How can an antibody grip a surface where greasy side chains and exposed backbone lie among charges of both signs? That is the problem posed by this site on an anti-anti-sigma factor from Pseudonocardia, where a strand runs beside an arginine-bearing helix.

Target: MTRPRPHTHVMLVEKREHPTGAVLLTIHGEIDAATSPALERRLRDYSGTTDRVVLDLREVTFLSVHAITMLTATHTHAASRGTALQLIVGRGSPVERALLVTDRLHPSPLAITITDER

Starting antibody Fv: VH: QVQLVQSGAEVKKPGSSVKVSCKASGGTLSRYYISWVRQAPGQGLEWMGGIVPILGTANYAQKFQGRVTITADESTSTAYMELSSLRSEDTAVYYCARTRSDDDDDGFVLLDALGIWGQGTTVTVSS VL: QSALTQPASVSASPGQSITISCTGTSSNIGRGYFVSWYQQHPGKAPKLLIFDNKKRPSGVSHRFSGSKSGNTASLTISGLQAEDEADYYCASDLDLFGEVFGTGTKVTVL

Predicted starting complex, target first:
């Protein structure tokens, strides 16, 4: 069984429940202005229904500034409803770089876990 | 609202192939995960494989790898499943099913439970 | 990838409650994959009853409830009615490309 490769402007999402009850979303592809609205809606749907949502971004190939802004706003919304948003990011990835550059300009409350694991 | 309409019943001989179609009406298939599930008489549901039409990549259960081909035509909202080298134990009802997702945005595909099912296509393989 | 294990049949009288178990392994239900439940009347396509372990689609009676603990999921049907006589299947999504169904449970309303 082979994993699909995301095409430009298509985001494939898998979901699992962590043993602790957290919702885990594994994202494949690009997160940008075209794909962000659907992701934002899904994250808002989980807000207030679980203590934690974990976004696994290790298979994300591109993360735009628009998407980072959306994630930051969603973090604030989720927190107001008792839901923590946590990001898993691959060390040395383009996503890590985008988050670090944006954080230098506008420090962000996003909870980020940097990992070498897949 | 969205309905999946499958092609009609087929009677086949051992060793031949069958191709079943699954067309969406009142909606689209292109950004959804489409699964093919079969059910032999008196037996349970068995997942065969699936596809996301806009990505064009199909995935297969190991049991069917090499005998099943799943394709889709996103422009006509139609998915296809072809099973080759038919045997009598392939006699079953074949269903297509689409994820339930309320996904209404371009570029988002969520793997999710199967909320919309076709009516099923009976394939009989006579020895 | 083995099928999820369900009891072959369950019987009860109208008005009673039944619970159908669905037992997987640490590689599917126990790994955190979500469980769904399907109802199938004879000659009909399956119908989704429960998704995400315990959520009901619009139009599904609240008499149906789901839960999950460890490697086991459960479907409870309360206030059993004649129309609940059907086959019931659990399913667990695997990773990106897989699903596994349970062995099926025939519910008989006495």
């Amino acid at each position: 069984m082979t994993r699909p490769r995301p095409h430009t402007h298509v985001m494939l999402v898998e979901k699992r429940e962590h043993p602790t009850g957290a919702v885990l979303l594994t994202i494949h592809g690009e997160i940008d202005a075209a794909t962000s609205p659907a992701l934002e809606r899904r994250l808002r749907d989980y807000s207030g229904t679980t203590d934690r949502v974990v976004l696994d971004l290790r298979e994300v190939t591109f993360l735009s500034v628009h998407a980072i802004t959306m994630l930051t706003a969603t973090h604030t919304h989720a927190a107001s409803r008792g839901t923590a948003l946590q990001l898993i990011v691959g060390r040395g990835s383009p996503v890590e770089r985008a988050l670090l550059v944006t954080d230098r300009l506008h420090p962000s409350p996003l909870a980020i876990t940097i990992t070498d694991e897949r | 609202q969205v309905q999946l309409v499958q092609s009609g019943a087929e009677v086949k001989k051992p060793g031949s192939s069958v191709k079943v179609s699954c067309k969406a009406s009142g909606g689209t298939l292109s950004r959804y995960y489409i699964s093919w599930v079969r059910q032999a008489p008196g037996q349970g549901l068995e997942w065969m494989g699936g596809i996301v039409p806009i990505l064009g990549t199909a995935n297969y259960a190991q049991k069917f790898q090499g005998r099943v081909t799943i394709t889709a035509d996103e422009s006509t909202s139609t998915a296809y499943m072809e099973l080759s080298s038919l045997r009598s134990e392939d006699t079953a009802v074949y269903y297509c099913a689409r994820t339930r997702s309320d996904d209404d945005d371009d570029g988002f595909v969520l793997l999710d439970a199967l909320g919309i099912w076709g009516q099923g296509t009976t394939v009989t393989v006579s020895s | 990838q083995s099928a999820l294990t369900q009891p072959a049949s369950v019987s009860a009288s109208p008005g009673q409650s039944i619970t159908i178990s669905c037992t997987g392994t640490s590689s599917n239900i126990g790994r955190g994959y979500f469980v769904s439940w399907y109802q199938q009347h004879p000659g009909k396509a399956p119908k989704l009853l429960i998704f995400d372990n315990k959520k009901r689609p619009s139009g599904v009676s609240h008499r149906f409830s789901g839960s999950k603990s460890g490697n086991t999921a459960s479907l409870t049907i309360s206030g059993l009615q004649a129309e609940d006589e059907a086959d019931y299947y659990c399913a667990s999504d695997l990773d990106l490309f897989g699903e596994v169904f349970g062995t099926g449970t025939k519910v008989t309303v006495l």

Residues are numbered sequentially along each chain, not by an antibody scheme. All structures and effects come from computation, not experiment. Each step is compared with the parent sequence, the best design so far.

## Step 1

Problem: Is the heavy-chain p.Ser101Arg + p.Asp103Glu variant predicted to bind worse?

Solution: No, about equally, so the parent sequence stays. In CDR-H3, the longer Glu103 forms a salt bridge with target Arg41, while Arg101 finds no lasting partner. The pair brings no net gain.

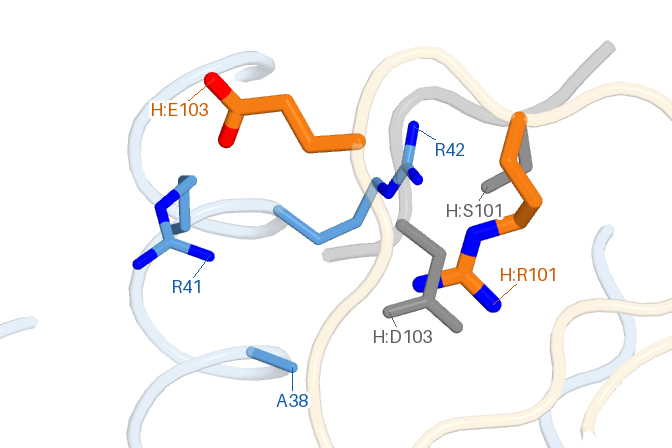
Heavy-chain p.Ser101Arg + p.Asp103Glu, with old side chains gray, new ones orange, and target Ala38, Arg41 and Arg42 blue. The close-ups each come from a single predicted structure, whose polar contacts are dashed; only those that persist from model to model count as bonds in the text.

## Step 2

Problem: What would you anticipate from heavy-chain p.Asp102Gln + light-chain p.Asp52Tyr?

Solution: A decline in predicted binding. Light-chain Tyr52 rests against target Lys15 but cannot replace the aspartate's salt bridge, and heavy-chain Asp112 loses its bridge too. Heavy-chain Gln102 only grazes target Arg42. Leaving the lysine's charge unpaired is the likely cost.

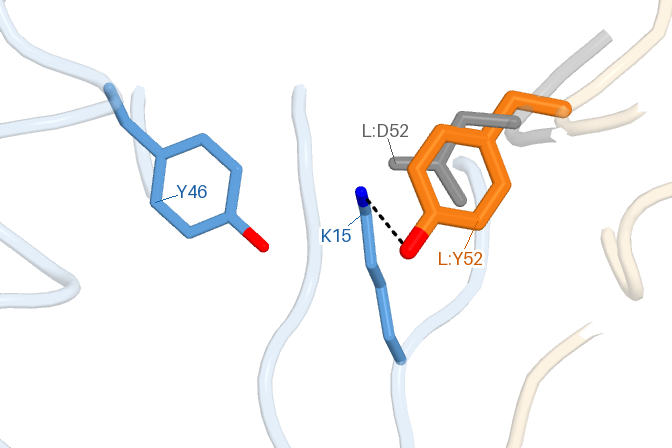
Light-chain p.Asp52Tyr with target Lys15 and Tyr46.

## Step 3

Problem: In which direction does heavy-chain p.Val109Met + light-chain p.Leu96Phe push predicted binding?

Solution: Downward. Heavy-chain Met109 still touches target Leu12 but lacks valine's backbone hydrogen bonds to target Met11 and Val13. Light-chain Phe96 keeps a backbone bond to target Glu14 but stops packing against it. Either loss could matter.

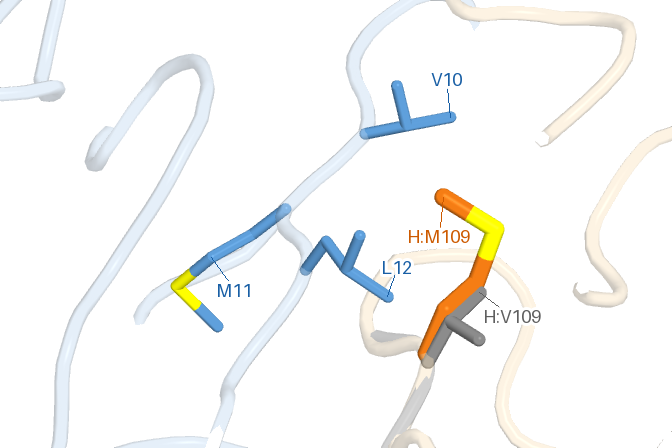
Heavy-chain p.Val109Met with target Val10, Met11 and Leu12.

## Step 4

Problem: Is heavy-chain p.Phe108Ser + light-chain p.Phe34Lys expected to weaken binding?

Solution: Yes, greatly, and the complex can no longer be modelled reliably. Heavy-chain Phe108 normally sits between strand and helix, against target Met11, Val13, Ala38, Leu39 and Arg42, while light-chain Phe34 covers target Lys15 through Glu17. Serine probably leaves a hollow, and lysine may repel its basic neighbors.

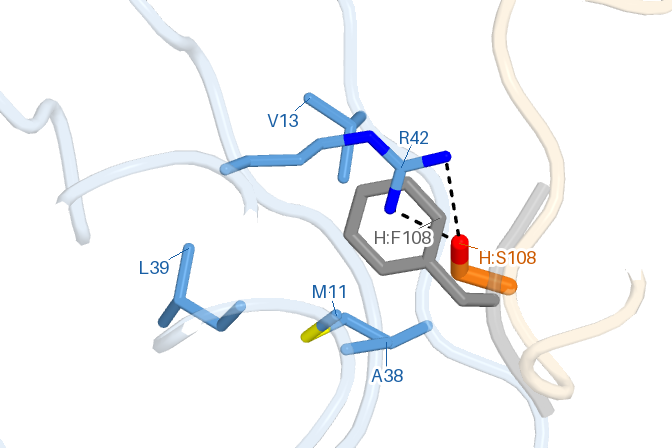
Heavy-chain p.Phe108Ser with target Met11, Val13, Ala38, Leu39 and Arg42.

## Step 5

Problem: If you try heavy-chain p.Arg31Trp + p.Leu110Gln, what do you expect?

Solution: Essentially no change in computed binding. In CDR-H1, Trp31 lies against target Thr8 and Val10, where arginine makes little contact. Heavy-chain Gln110 keeps target Val13 and trades packing with Lys15 for a hydrogen bond to Arg42. Gains and losses may cancel.

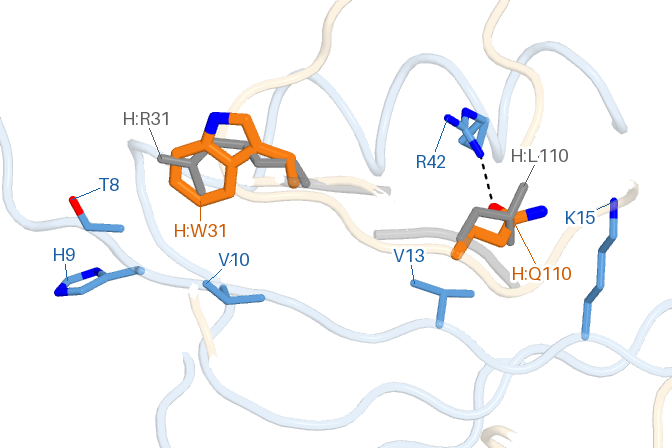
Heavy-chain p.Arg31Trp + p.Leu110Gln with target Thr8, Val10, Val13, Lys15 and Arg42.

## Step 6

Problem: Which way does heavy-chain p.Asp105Arg + p.Phe108Gln move modelled binding?

Solution: Nowhere; it stays about level. Heavy-chain position 105 exchanges a salt bridge with target Arg41 for one with Asp45, while bringing positive charge near the helix's arginines. Heavy-chain Gln108 retains most of the ring's contacts and hydrogen-bonds to target Arg42 and the Ala38 backbone. A sufficiently long polar side chain can apparently serve here.

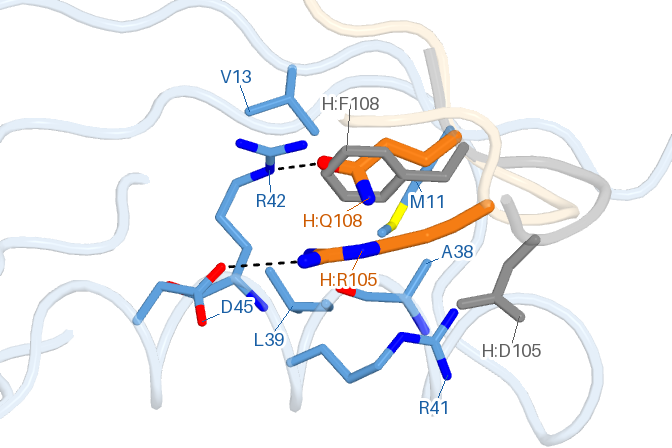
Heavy-chain p.Asp105Arg + p.Phe108Gln with target Ala38, Arg41, Arg42 and Asp45.

## Step 7

Problem: Is the light-chain p.Asp95Asn + p.Phe97Leu variant predicted to bind worse?

Solution: No, better, and it becomes the parent sequence. In CDR-L3, Asp95 hardly meets target Glu14, whereas Asn95 settles against it and hydrogen-bonds to the target Lys15 backbone. Removing an acid beside an acid plausibly helps, though light-chain Leu97, without a stable contact, could contribute indirectly.

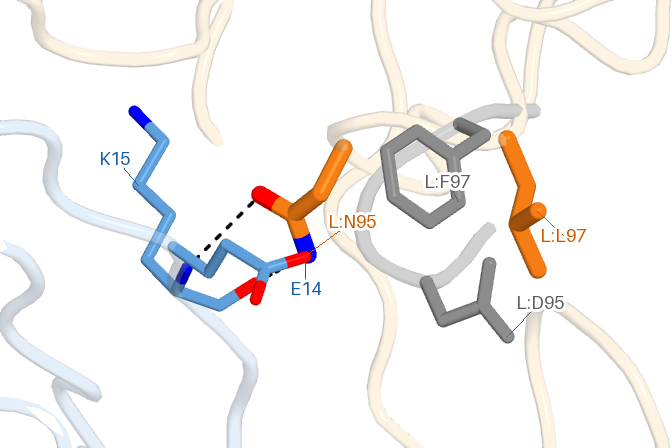
Light-chain p.Asp95Asn + p.Phe97Leu with target Glu14 and Lys15, the old binder overlaid on the new pose.

## Step 8

Problem: What outcome would you anticipate for heavy-chain p.Gly107Glu + p.Leu111Met?

Solution: A predicted improvement, and both mutations are carried forward. Heavy-chain Glu107 keeps glycine's backbone bond to target Met11 and adds packing against His9, Ala34 and Thr35. Heavy-chain Met111 reproduces leucine's contacts with target Leu12 through Glu14. The added surface may explain the gain, but neither mutation is tested alone.

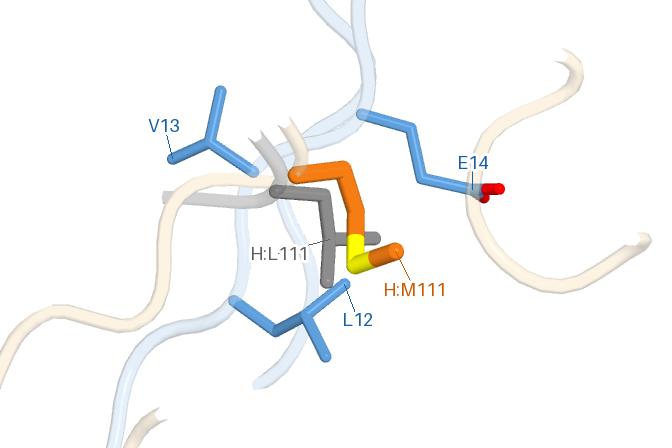
Heavy-chain p.Leu111Met with target Leu12, Val13 and Glu14.

## Step 9

Problem: In which direction does heavy-chain p.Asp112Gly + light-chain p.Leu96Tyr push computed binding?

Solution: Downward. Glycine removes a salt bridge to target Lys15, and tyrosine loses leucine's packing against target Leu12 and Glu14, retaining only the backbone hydrogen bond. Both charge pairing and fit seem to suffer.

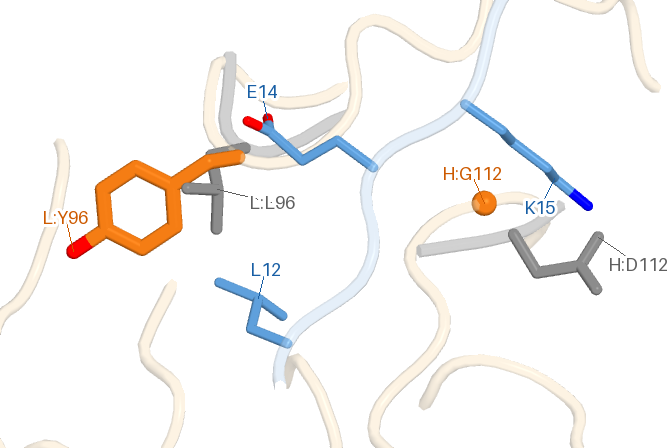
Heavy-chain p.Asp112Gly + light-chain p.Leu96Tyr with target Leu12, Glu14 and Lys15.

## Step 10

Problem: Is light-chain p.Phe34Leu + p.Glu99Gln expected to bind worse?

Solution: No, about equally, and the parent sequence stands. In CDR-L1, the smaller Leu34 releases target Arg16 and Glu17 but stays against Lys15, perhaps the contact that matters most here. Light-chain position 99 has no persistent target contact either way.

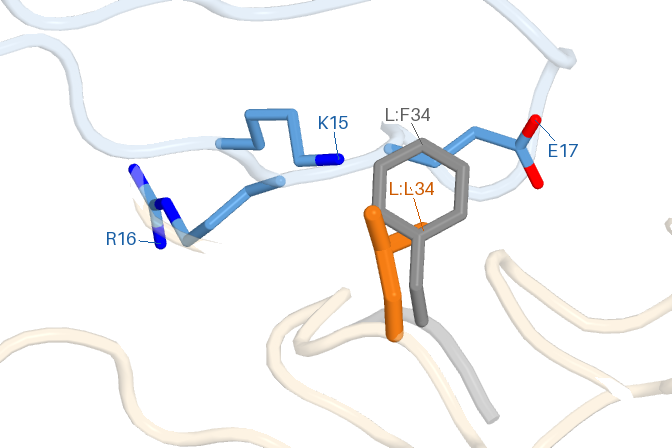
Light-chain p.Phe34Leu with target Lys15, Arg16 and Glu17.

## Step 11

Problem: If you try heavy-chain p.Ile54Thr + light-chain p.Phe34Asp, what do you anticipate?

Solution: A decline in modelled binding. Heavy-chain Thr54 keeps target Val10 but loses His7. Light-chain Asp34 replaces packing with a salt bridge to target Lys15, yet heavy-chain Asp112 loses its own, and light-chain Asn53 and Lys68 release target Glu17. The new acid may compete with an existing network.

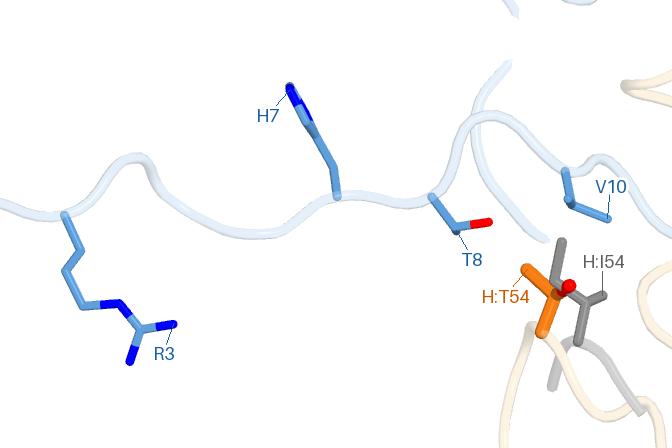
Heavy-chain p.Ile54Thr with target His7 and Val10.

## Step 12

Problem: Which way does light-chain p.Phe34Ser + p.Leu96Tyr move predicted binding?

Solution: Downward. Serine scarcely reaches target Lys15, and tyrosine again gives up packing with target Leu12 and Glu14. The bridge from heavy-chain Asp112 also disappears, suggesting that nonpolar packing supports the nearby charge pairs.

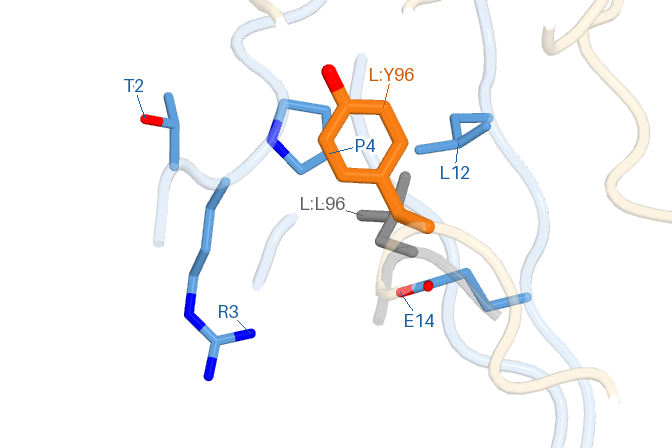
Light-chain p.Leu96Tyr with target Pro4, Leu12 and Glu14.

## Step 13

Problem: Is heavy-chain p.Gly115Ser + light-chain p.Leu96Ser predicted to bind worse?

Solution: Yes, worse. Light-chain Ser96 adds a hydrogen bond to target Glu14 but loses the packing against it and Leu12, probably a poor trade. Heavy-chain Ser115 makes no lasting target contact, though replacing glycine could alter the loop.

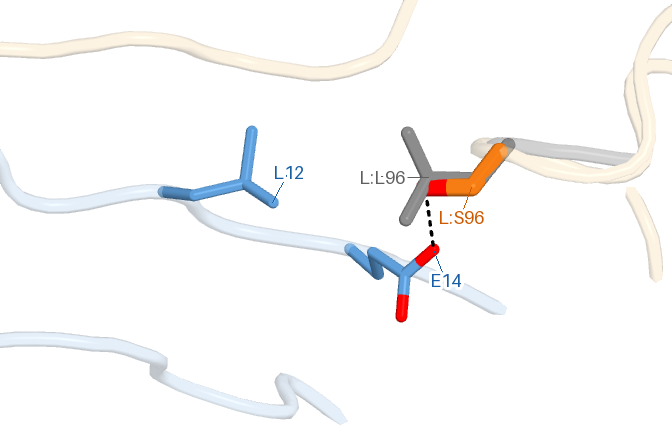
Light-chain p.Leu96Ser with target Leu12 and Glu14.

## Step 14

Problem: What would you expect from light-chain p.Asn95Asp + p.Gly98Arg?

Solution: A large decline in computed binding. Restoring aspartate forfeits the packing with target Glu14 and the bond to the Lys15 backbone, consistent with repulsion between acids. Light-chain Arg98 finds no target partner but may strain CDR-L3, so the blame cannot be divided.

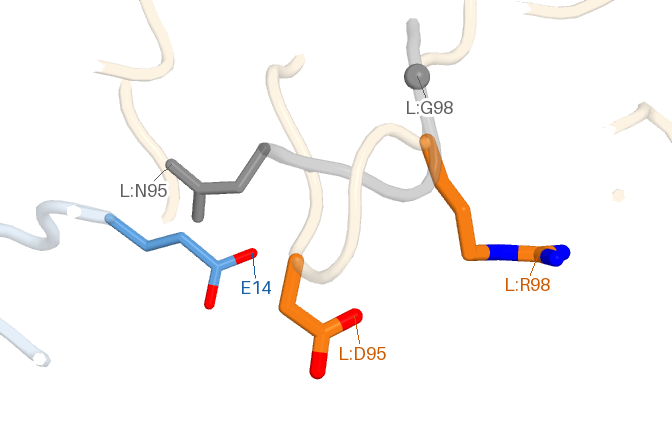
Light-chain p.Asn95Asp + p.Gly98Arg with target Glu14, the old binder overlaid on the new pose.

## Step 15

Problem: In which direction does heavy-chain p.Glu107Tyr + light-chain p.Gly32Phe push modelled binding?

Solution: Nowhere much, so neither mutation is kept. Tyrosine touches target His9, Ala34 and Thr35 just as glutamate does, suggesting that charge is not essential there. Light-chain Phe32 adds contact with target Pro19, while light-chain Lys68 loses its bridge to target Glu17.

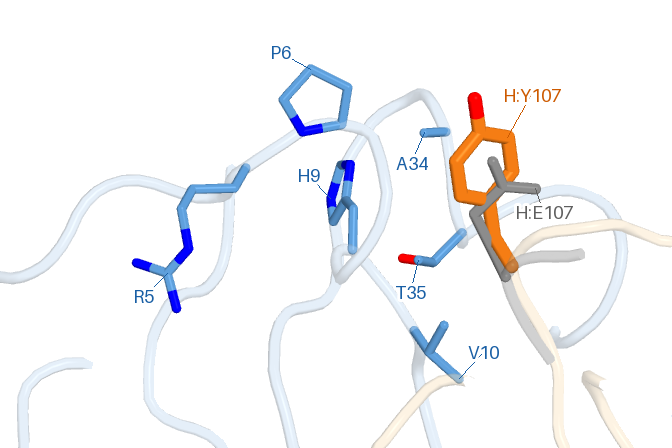
Heavy-chain p.Glu107Tyr with target His9, Ala34 and Thr35.

## Step 16

Problem: Is heavy-chain p.Leu55Asp + light-chain p.Phe34Leu predicted to bind worse?

Solution: No, better, and both mutations are kept. In CDR-H2, Asp55 only brushes target Val10, where leucine packs, and light-chain Leu34 again holds only target Lys15. The pose shifts, however: heavy-chain Phe108, Leu110 and Met111 gain contact with target Leu39, Lys15 and Val13 respectively, although heavy-chain Glu107 loses its backbone bond. Step 10 suggests that p.Phe34Leu alone is insufficient, but the mutated residues' own contacts do not explain the gain.

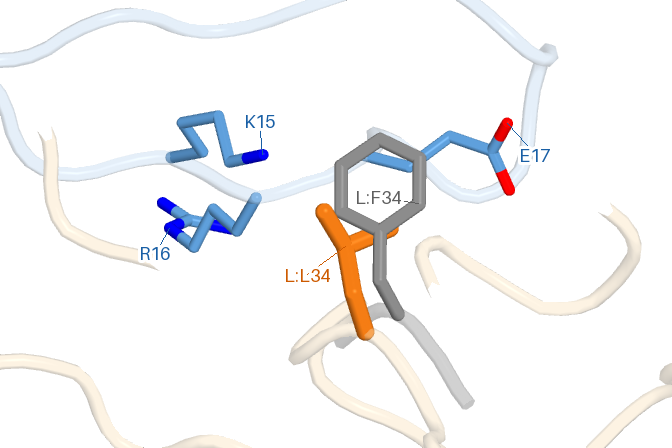
Light-chain p.Phe34Leu with target Lys15, Arg16 and Glu17.

## What the target wants

The best design comes from step 16 and is predicted to bind far better than the start, with a confidently modelled interface. It carries heavy-chain p.Leu55Asp + p.Gly107Glu + p.Leu111Met and light-chain p.Phe34Leu + p.Asp95Asn + p.Phe97Leu.

Final sequence: VH: QVQLVQSGAEVKKPGSSVKVSCKASGGTLSRYYISWVRQAPGQGLEWMGGIVPIDGTANYAQKFQGRVTITADESTSTAYMELSSLRSEDTAVYYCARTRSDDDDDEFVLMDALGIWGQGTTVTVSS VL: QSALTQPASVSASPGQSITISCTGTSSNIGRGYLVSWYQQHPGKAPKLLIFDNKKRPSGVSHRFSGSKSGNTASLTISGLQAEDEADYYCASDLNLLGEVFGTGTKVTVL

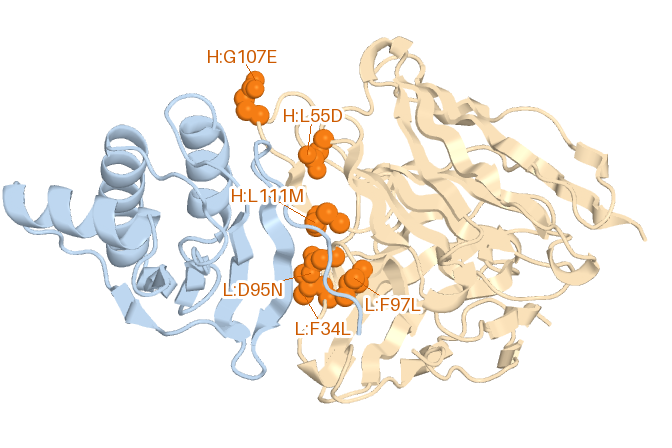
The final complex, with the target pale blue, the binder pale orange and side chains that differ from the start as orange spheres.

The predictions favor a CDR-H3 that pairs with the target strand through the backbones of heavy-chain Val109 and Met111. Heavy-chain position 108 should fill the space between strand and helix, as phenylalanine does and glutamine apparently can, and position 107 suits a side chain that reaches target Thr35.

Around this core, they favor matched charges: heavy-chain Asp112 and light-chain Asp52 for target Lys15, and light-chain Lys68, assisted by Asn53, for target Glu17. Heavy-chain Asp103 and Asp106 meet the helix's arginines, although that region seems more forgiving.

On the light chain, they favor neutral asparagine at 95, leucine at 96, and leucine or phenylalanine at 34. Because the mutations come in pairs, the cautions are inferences: avoid an acid facing target Glu14, aromatics or serine at light-chain 96, charged or small polar residues at light-chain 34, and removing the acids that hold target Lys15.